The starting design is a 122-residue nanobody that sits across helices and an adjoining loop of a bacterial tRNA uridine(34) hydroxylase N-terminal domain-containing protein. All structures and binding effects described here are computed, and none has been measured.

Target sequence: MEKQYRVLLYYQYVPIEDPETFTAEHLAFCKELGLLGRILVSAEGLNGTVSGTIEQTDKYMQALKEDPRFASMPIKIDEADGHAFKKCTSVIGMN

Starting nanobody: QVQLQESGGGSVQPGGSLTLSCAASGYTGYMNHMGWFRQAPGKENEGVAAINTGTGRTTYADSVKGRFTISRDNAKDTVYLRMNSLKPEDTAIYYCASTRGFTATFSYFKYWGQGTQVTVSS

A model of the two together, with the target as the first chain:
Amino acid sequence: MEKQYRVLLYYQYVPIEDPETFTAEHLAFCKELGLLGRILVSAEGLNGTVSGTIEQTDKYMQALKEDPRFASMPIKIDEADGHAFKKCTSVIGMN
Amino acid sequence: QVQLQESGGGSVQPGGSLTLSCAASGYTGYMNHMGWFRQAPGKENEGVAAINTGTGRTTYADSVKGRFTISRDNAKDTVYLRMNSLKPEDTAIYYCASTRGFTATFSYFKYWGQGTQVTVSS
């Protein structure tokens, strides 16, 4: 029986006071959970696509829900048979 | 259910040292931040120190910088607050707190311990 994966797609316009620190801490979190993907962070918000198992994506969404900046952010969820990415990358972006 | 248990509080003379410990249990997820808060009699709760559990990055209130050190032992889900050069104004109930969220601001810690008293008096 194959494990199910999800791909999460999301973005939010919201002030991020220290995008460099956010990026480093978010990347560490994704690596700890085993998530893969690409997340663009700026002072004006974030835009990301991540993949992981049901358990990994549930934990990730729980962390988003506990952050007031992202608690109401819509997340598009697609099911998948495996990871869509080879590594987790978090980058600083511009408007 | 997440539970936080503080220990190590007590009474010391000014200039003394104490180390507080906070053991976390009952995890159903990853805690991105842990920290220490304090409340002195008649004052509002204030953040003292916080640490990101993934990167180890620390944040301190200006009033304790250079005197207090937050650290962690991820193998035991324990956070420490080493308090040196203690002053009477450090007298307070100290609370351990945590959140699964990404923000390190002291305003959004969701899980709280019962508190441990620290008294600094001659």
């Amino acid at each position: 029986m194959e494990k199910q994966y999800r791909v999460l797609l999301y973005y939010q316009y919201v002030p991020i006071e220290d995008p460099e620190t956010f990026t480093a801490e978010h990347l560490a979190f994704c690596k700890e959970l085993g998530l893969l993907g690409r997340i663009l962070v700026s002072a004006e918000g974030l835009n990301g696509t991540v993949s992981g198992t049901i358990e990994q994506t549930d934990k990730y969404m729980q962390a988003l829900k506990e952050d007031p900046r992202f608690a109401s952010m819509p997340i598009k969820i697609d099911e998948a048979d495996g990871h869509a990415f080879k590594k987790c990358t978090s980058v600083i972006g511009m408007n | 259910q997440v539970q936080l248990q503080e220990s190590g509080g007590g009474s010391v003379q000014p200039g003394g040292s104490l180390t507080l410990s906070c053991a976390a249990s009952g995890y159903t997820g990853y805690m991105n931040h842990m920290g220490w808060f304090r409340q002195a009699p008649g004052k509002e709760n204030e953040g003292v120190a916080a640490i990101n559990t993934g990167t180890g990055r620390t944040t301190y209130a200006d009033s304790v910088k250079g005197r207090f050190t937050i650290s962690r032992d991820n193998a035991k889900d324990t956070v420490y607050l080493r308090m040196n050069s203690l002053k009477p104004e450090d007298t307070a109930i100290y609370y351990c707190a945590s959140t699964r969220g990404f923000t390190a601001t002291f305003s959004y810690f969701k899980y709280w311990g019962q508190g441990t008293q620290v008294t600094v008096s001659s």

Numbering is sequential along each chain, with no antibody scheme. At the centre of the interface, the binder's F102 in CDR3 nestles among target F22, H26, F29, A63, L64, D67 and F70. CDR2 engages the target's acidic E25 through N52 and R57, while CDR3 surrounds target E66 with R100, K110 and Y111. In CDR1, Y30 and N32 rest on target F29. Each candidate is built from, and compared with, the parent sequence, meaning the best design so far.

## Candidate 1

My read on Y30L/N52H/T55S/G101Y is a large loss in predicted affinity. In the parent, binder N52 hydrogen-bonds to target E25, T55 leans on the same glutamate, and G101 grazes target A63, E66 and D67. A tyrosine may be too bulky for the glycine's place, but the candidate has no reliable pose in which to check this.

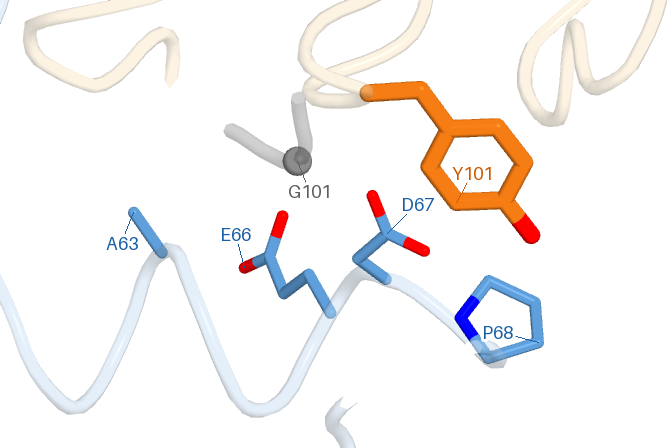
G101Y beside target A63, E66, D67 and P68, with the old side chain gray, the new one orange and target residues blue. Here and below, any dashes link polar atoms that lie close in one sampled model; the discussion ignores those that don't recur across predictions.

## Candidate 2

The computed verdict on Y30F/R57N/R100S/K110R is sharply reduced binding. The mutations remove the salt bridges from binder R57 to target E25 and from binder R100 to target E66. Short, neutral replacements plausibly suit this acidic surface less well, although their contacts cannot be placed with confidence.

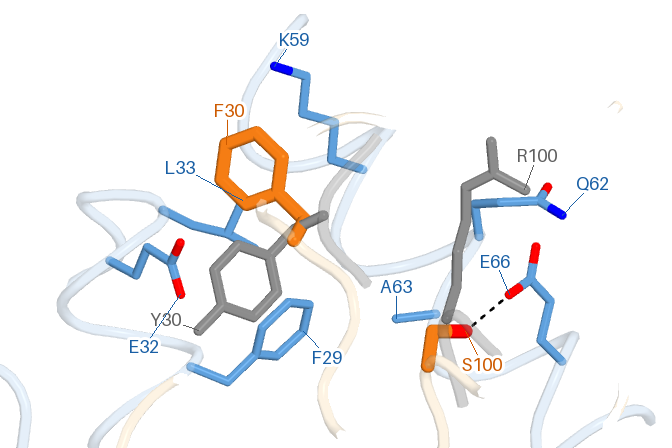
R100S and Y30F, with target residues including F29, E32, Q62 and E66.

## Candidate 3

In the Y30I/R100A/F102L/T103S variant, recognition of the target is predicted to be far poorer. No dependable pose emerges. Leucine keeps binder position 102 hydrophobic but lacks the flat ring that lies among the target's aromatic residues. That is one possible cause, confounded with the other three mutations.

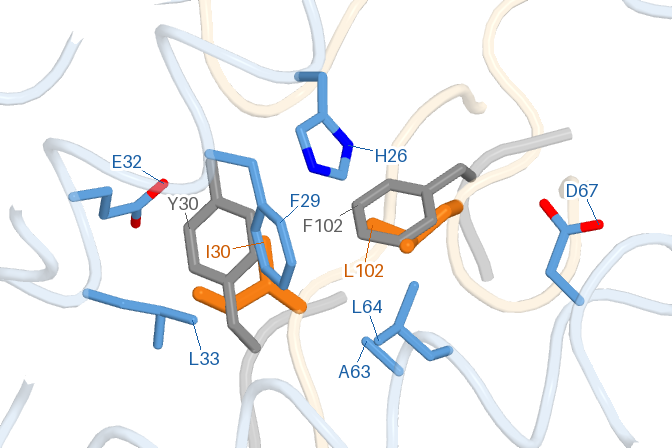
F102L and Y30I, with target residues including H26, F29, E32 and L64.

## Candidate 4

The short version for H33V/N52Q/R100F/T103S: binding is expected to be worse. Binder Q52 still touches target E25 but loses the hydrogen bond. F100 keeps the backbone hydrogen bond to target E66 while giving up arginine's salt bridge there and its hydrogen bond to target Q62. Binder F102 also loses its backbone bond to target D67. A new bond from binder T99 to E66 apparently does not make up the difference.

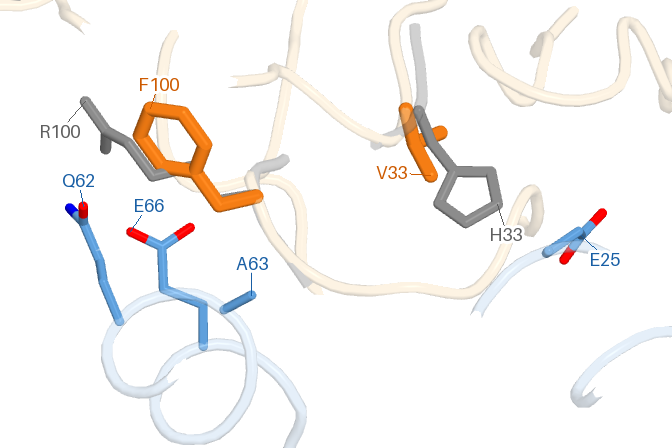
R100F and H33V, with target E25, Q62, A63 and E66.

## Candidate 5

I read G29Y/H33Y/R100N/Y111M as a steep drop in predicted affinity. In the parent, binder R100 and Y111 both bond to target E66, whereas H33 only brushes the target and G29 has no steady contact. Changing two partners of E66 together may be costly, but the uncertain pose prevents blaming any one mutation.

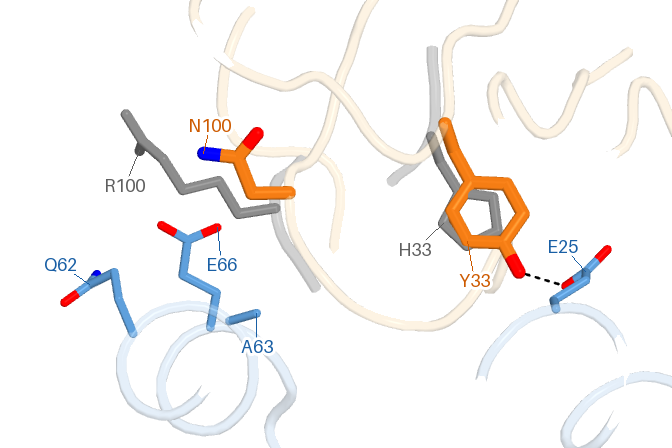
R100N and H33Y, with target E25, Q62, A63 and E66.

## Candidate 6

For Y30H/N32G/H33N/Y111N, the verdict is much weaker modelled binding. Glycine removes the binder N32 side chain that rests on target F29, and asparagine at binder 111 may be too short to reach target E66 as tyrosine does. Both ideas rest on the parent's contacts, since the candidate finds no convincing placement.

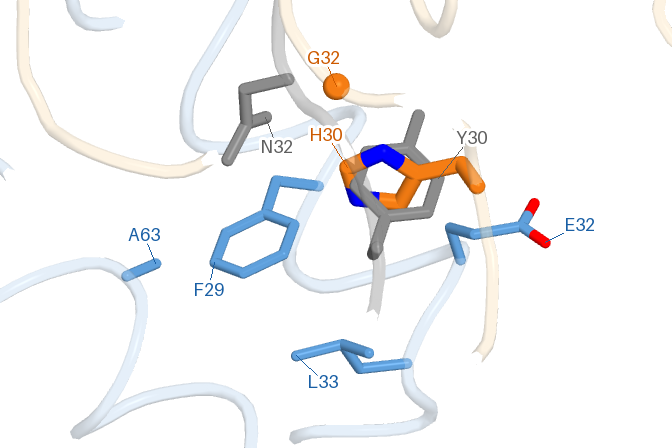
Y30H and N32G laid onto the parent's pose, with target F29, E32, L33 and A63.

## Candidate 7

With N52S/R57I/G101W/F102I, predicted recognition is far poorer. Isoleucine cannot reproduce the salt bridge from binder R57 to target E25. Meanwhile, CDR3 gains a large ring at 101, where it had no side chain, and loses the well-surrounded ring at 102. Any of these could explain why the pose is unresolved.

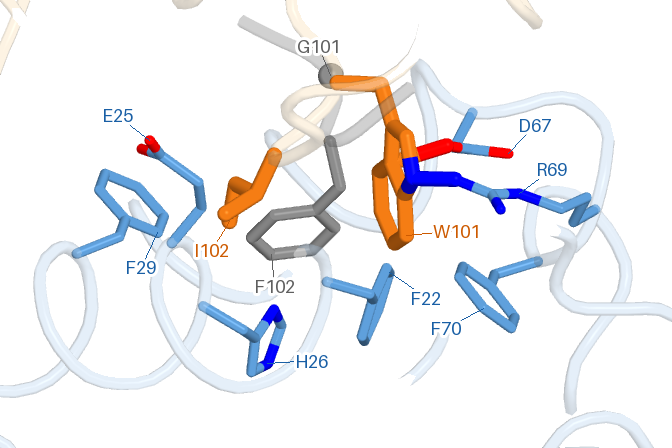
F102I and G101W, with target residues including F22, H26, F29 and F70.

## Candidate 8

In short, G29A/R100Y is expected to bind much worse. Binder G29 has no lasting contact in the parent, so suspicion falls on position 100, where a rigid ring may fit poorly beside target Q62 and E66. That would agree with candidate 4, though there is no trustworthy pose to support it.

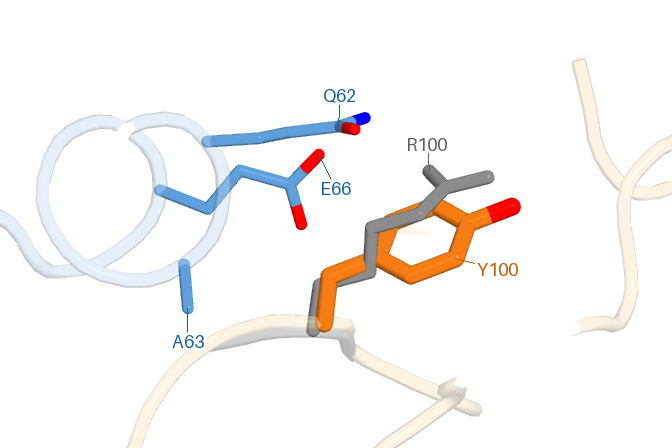
R100Y, with target Q62, A63 and E66.

## Candidate 9

My read on R57I/G101F/F102L/T103N is a large predicted loss in affinity. As in candidate 7, the binder gives up a salt bridge to target E25 and remodels the CDR3 stretch whose backbone bonds to target D67. The new contacts are uncertain, but a phenylalanine at 101 does not appear to stand in for the one at 102.

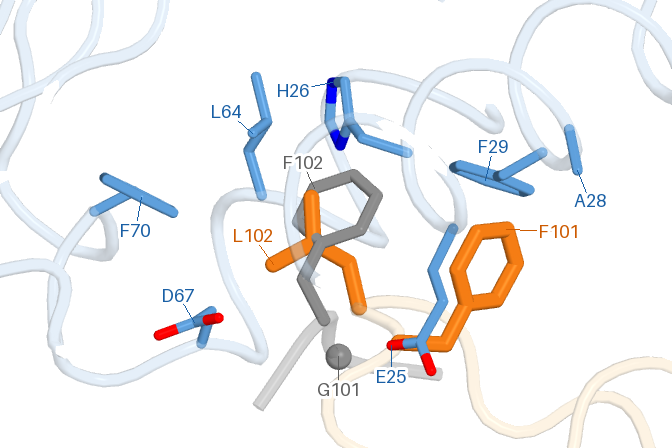
F102L and G101F, with target residues including H26, F29, L64 and F70.

## Candidate 10

The prediction for G29P/G101D/F102Y/Y108F is greatly reduced binding. The candidate has no settled pose. Judging from the parent, binder D101 would bring negative charge near target E66 and D67, and Y102 would carry a hydroxyl into a largely hydrophobic pocket. Charge repulsion and the cost of burying a polar group are both plausible.

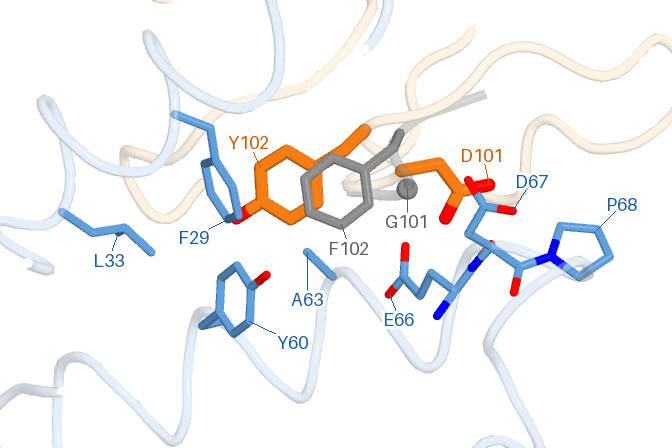
F102Y and G101D laid onto the parent's pose, with target residues including F29, Y60, E66 and D67.

## Candidate 11

In the Y108L/K110S variant, modelled recognition is far poorer. The parent's Y108 lies against target P68, a ring-on-proline pairing that is often favorable, and its K110 lies against target E66. The smaller replacements may leave this part of CDR3 unsupported, though they cannot be located reliably. The starting design remains the parent sequence.

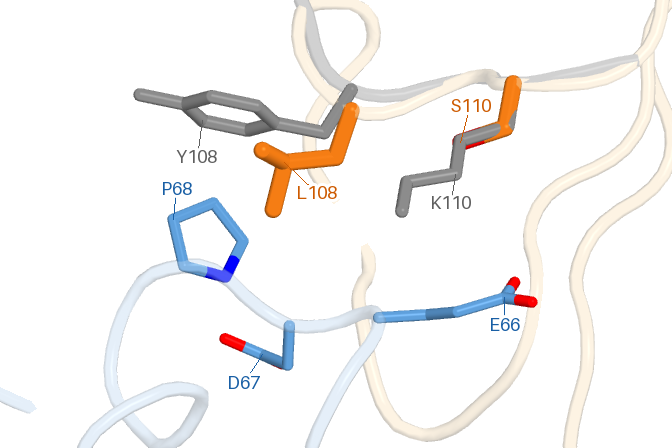
Y108L and K110S laid onto the parent's pose, with target E66, D67 and P68.

## Candidate 12

The short version for G29A/Y30I/G54R/R100N: better predicted binding. Where binder G54 only skimmed target A28, R54 stretches along A28, F29 and E32 and forms a salt bridge with E32. Arginine suits such a patch, offering a long stem for packing and a charged tip. Binder I30 keeps target F29 and trades E32 for K59, Q62 and A63, while binder A29 just reaches K59. N100 gives up the salt bridge to target E66 but still hydrogen-bonds to it, so arginine is not essential there.

The pose also shifts. Binder Q1 and H33 gain hydrogen bonds to target Q62 and E25 respectively, and F102 gains a backbone bond to target R69 while easing off A63, L64 and D67. G29A, Y30I and R100N each appeared in a losing candidate, which makes G54R an attractive explanation, but nothing isolates it. All four mutations enter the parent sequence.

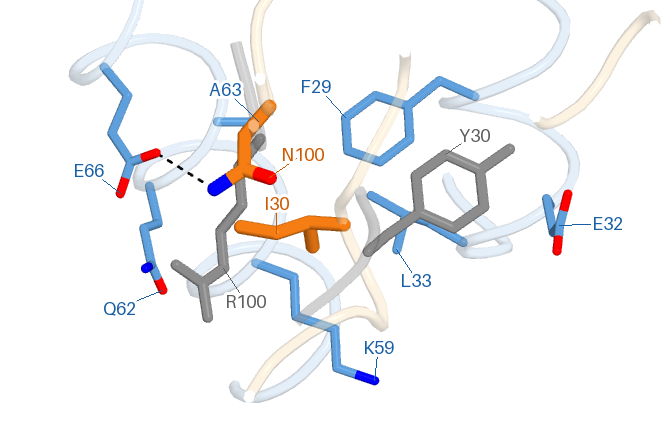
Y30I and R100N, with target residues including F29, K59, Q62 and E66.

## Candidate 13

I read I30F/T55S/G101A/Y108F as a large loss in computed affinity. Binder F30 keeps target F29 and K59 but swaps Q62 and A63 for L33, and binder Q1 loses its bond to Q62. S55 drifts out of contact, A101 presses on target D67, F108 retains target P68 and R69, and F102 regains target L64. These modest changes do not clearly explain so large a drop.

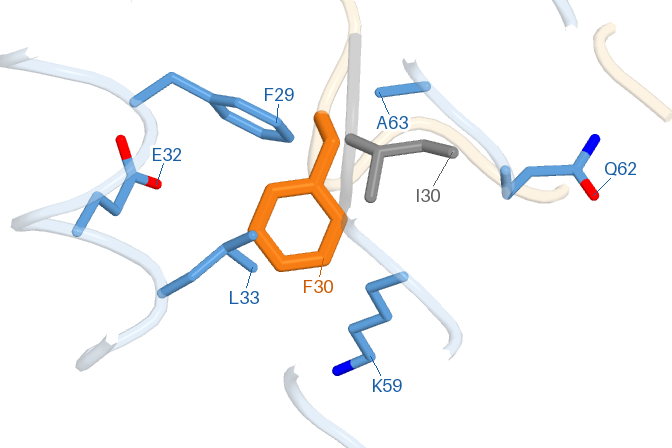
I30F, with target residues including F29, L33, K59 and Q62.

## Candidate 14

The verdict on H33K/N100G/F102E/Y111R is far weaker predicted binding. Binder F102 lies against target F22, E25, H26 and F29 in the parent, so glutamate would put a negative charge among rings and next to another acid. Both side chains that hydrogen-bond to target E66 are replaced too. With no credible pose, these remain inferences.

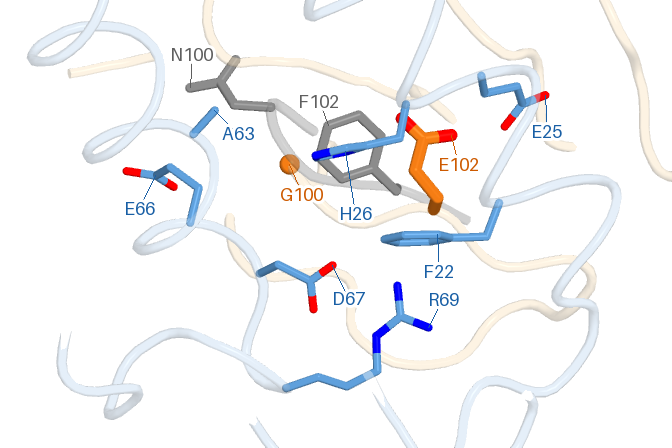
F102E and N100G, with target residues including F22, E25, H26 and E66.

## Candidate 15

With Y27P/G101P, recognition is expected to be much poorer. In the parent, binder Y27 rests on target Q62 and G101 passes close to target A63 and D67. Proline restricts the backbone and removes its amide hydrogen, so either loop could be distorted. The candidate's own placement is unclear.

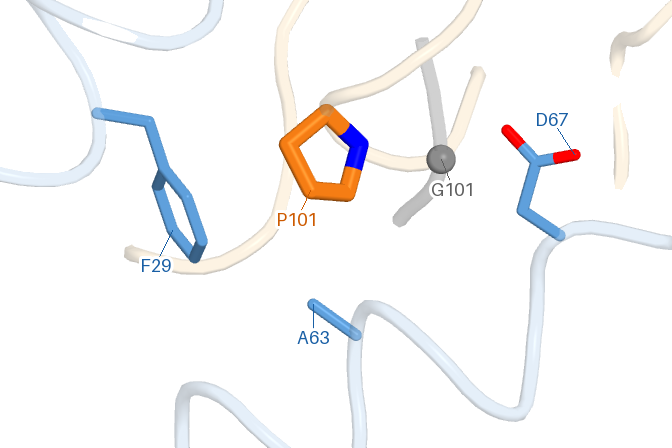
G101P, with target F29, A63 and D67.

## Candidate 16

In brief, H33Y/T53V is predicted to bind better. Binder Y33 hydrogen-bonds to target E25 just as histidine did, and position 53 has no steady contact before or after. The differences lie elsewhere: binder F102 regains target A63 and L64, and A29 settles against target K59, although Q1 loses its bond to target Q62. The pair may help indirectly by adjusting how the loops sit. Both mutations are carried forward.

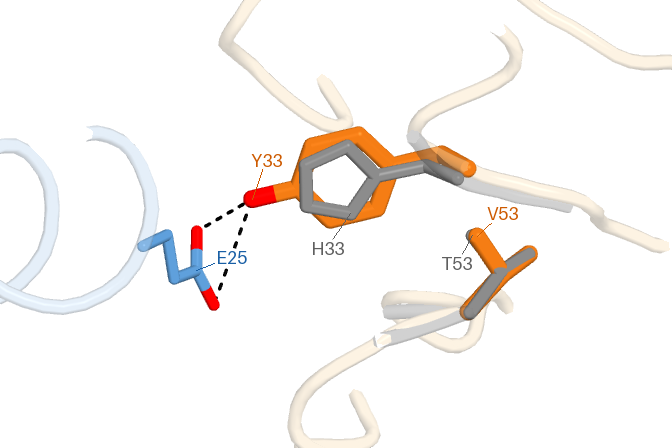
H33Y and T53V, with target E25.

## Candidate 17

My read on Y33F/T103S/A104P/S107E is a gain in predicted affinity. Without the hydroxyl, binder F33 simply lies against target E25, so that hydrogen bond seems dispensable. S103 only brushes target D67 and R69, where threonine sat against R69, and binder A29 loses its packing with target K59. Neither P104 nor E107 holds a steady contact with the target. The contacts do not explain the gain, though proline might stiffen CDR3 in a useful shape. All four mutations are kept.

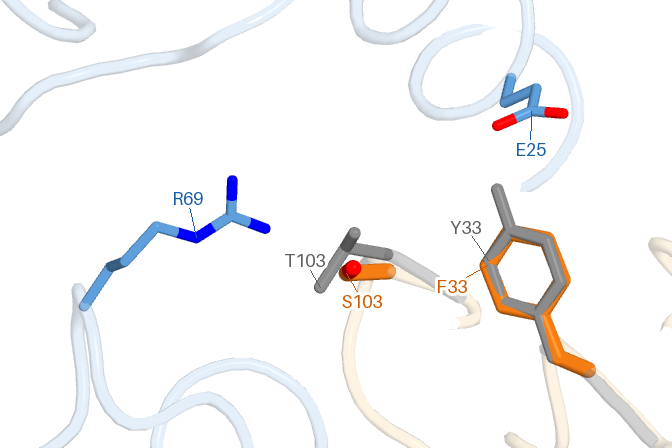
T103S and Y33F, with target E25 and R69.

## The final design

Candidate 17 is the best overall and is predicted to bind far better than the starting design. It carries G29A/Y30I/H33F/T53V/G54R/R100N/T103S/A104P/S107E.

Final sequence: QVQLQESGGGSVQPGGSLTLSCAASGYTAIMNFMGWFRQAPGKENEGVAAINVRTGRTTYADSVKGRFTISRDNAKDTVYLRMNSLKPEDTAIYYCASTNGFSPTFEYFKYWGQGTQVTVSS

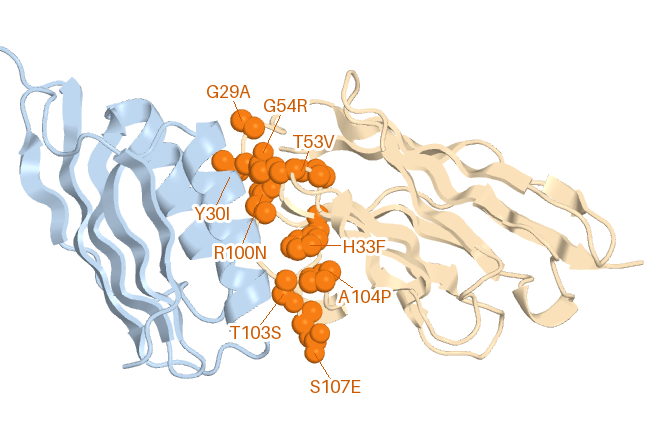
The whole final complex, with the target pale blue, the binder pale orange and side chains that differ from the start as orange spheres.

## What this target wants

The predictions favor phenylalanine at binder position 102, filling the pocket lined by target F22, H26, F29, A63, L64 and F70 while its backbone bonds to D67 and R69. They favor glycine beside it at 101. Nearby, the binder's hydrophobic I30 and small polar N32 cover target F29, and its aromatic Y108 lies over target D67, P68 and R69, hydrogen-bonding to R69.

Around this core, the favored designs give the target's glutamates polar or positive partners. Target E25 takes a hydrogen bond from binder N52 and a salt bridge from R57, with packing from F33 and T55. Target E32 pairs with binder R54, and target E66 is served by neutral hydrogen bonds from binder N100 and Y111.

The predictions argue against replacing binder G101 or F102, putting an aromatic ring at 100, or giving up N52, R57, Y108 or Y111. Every candidate that does so fares worse, but each carries other mutations too, so these cautions are inferences from combinations.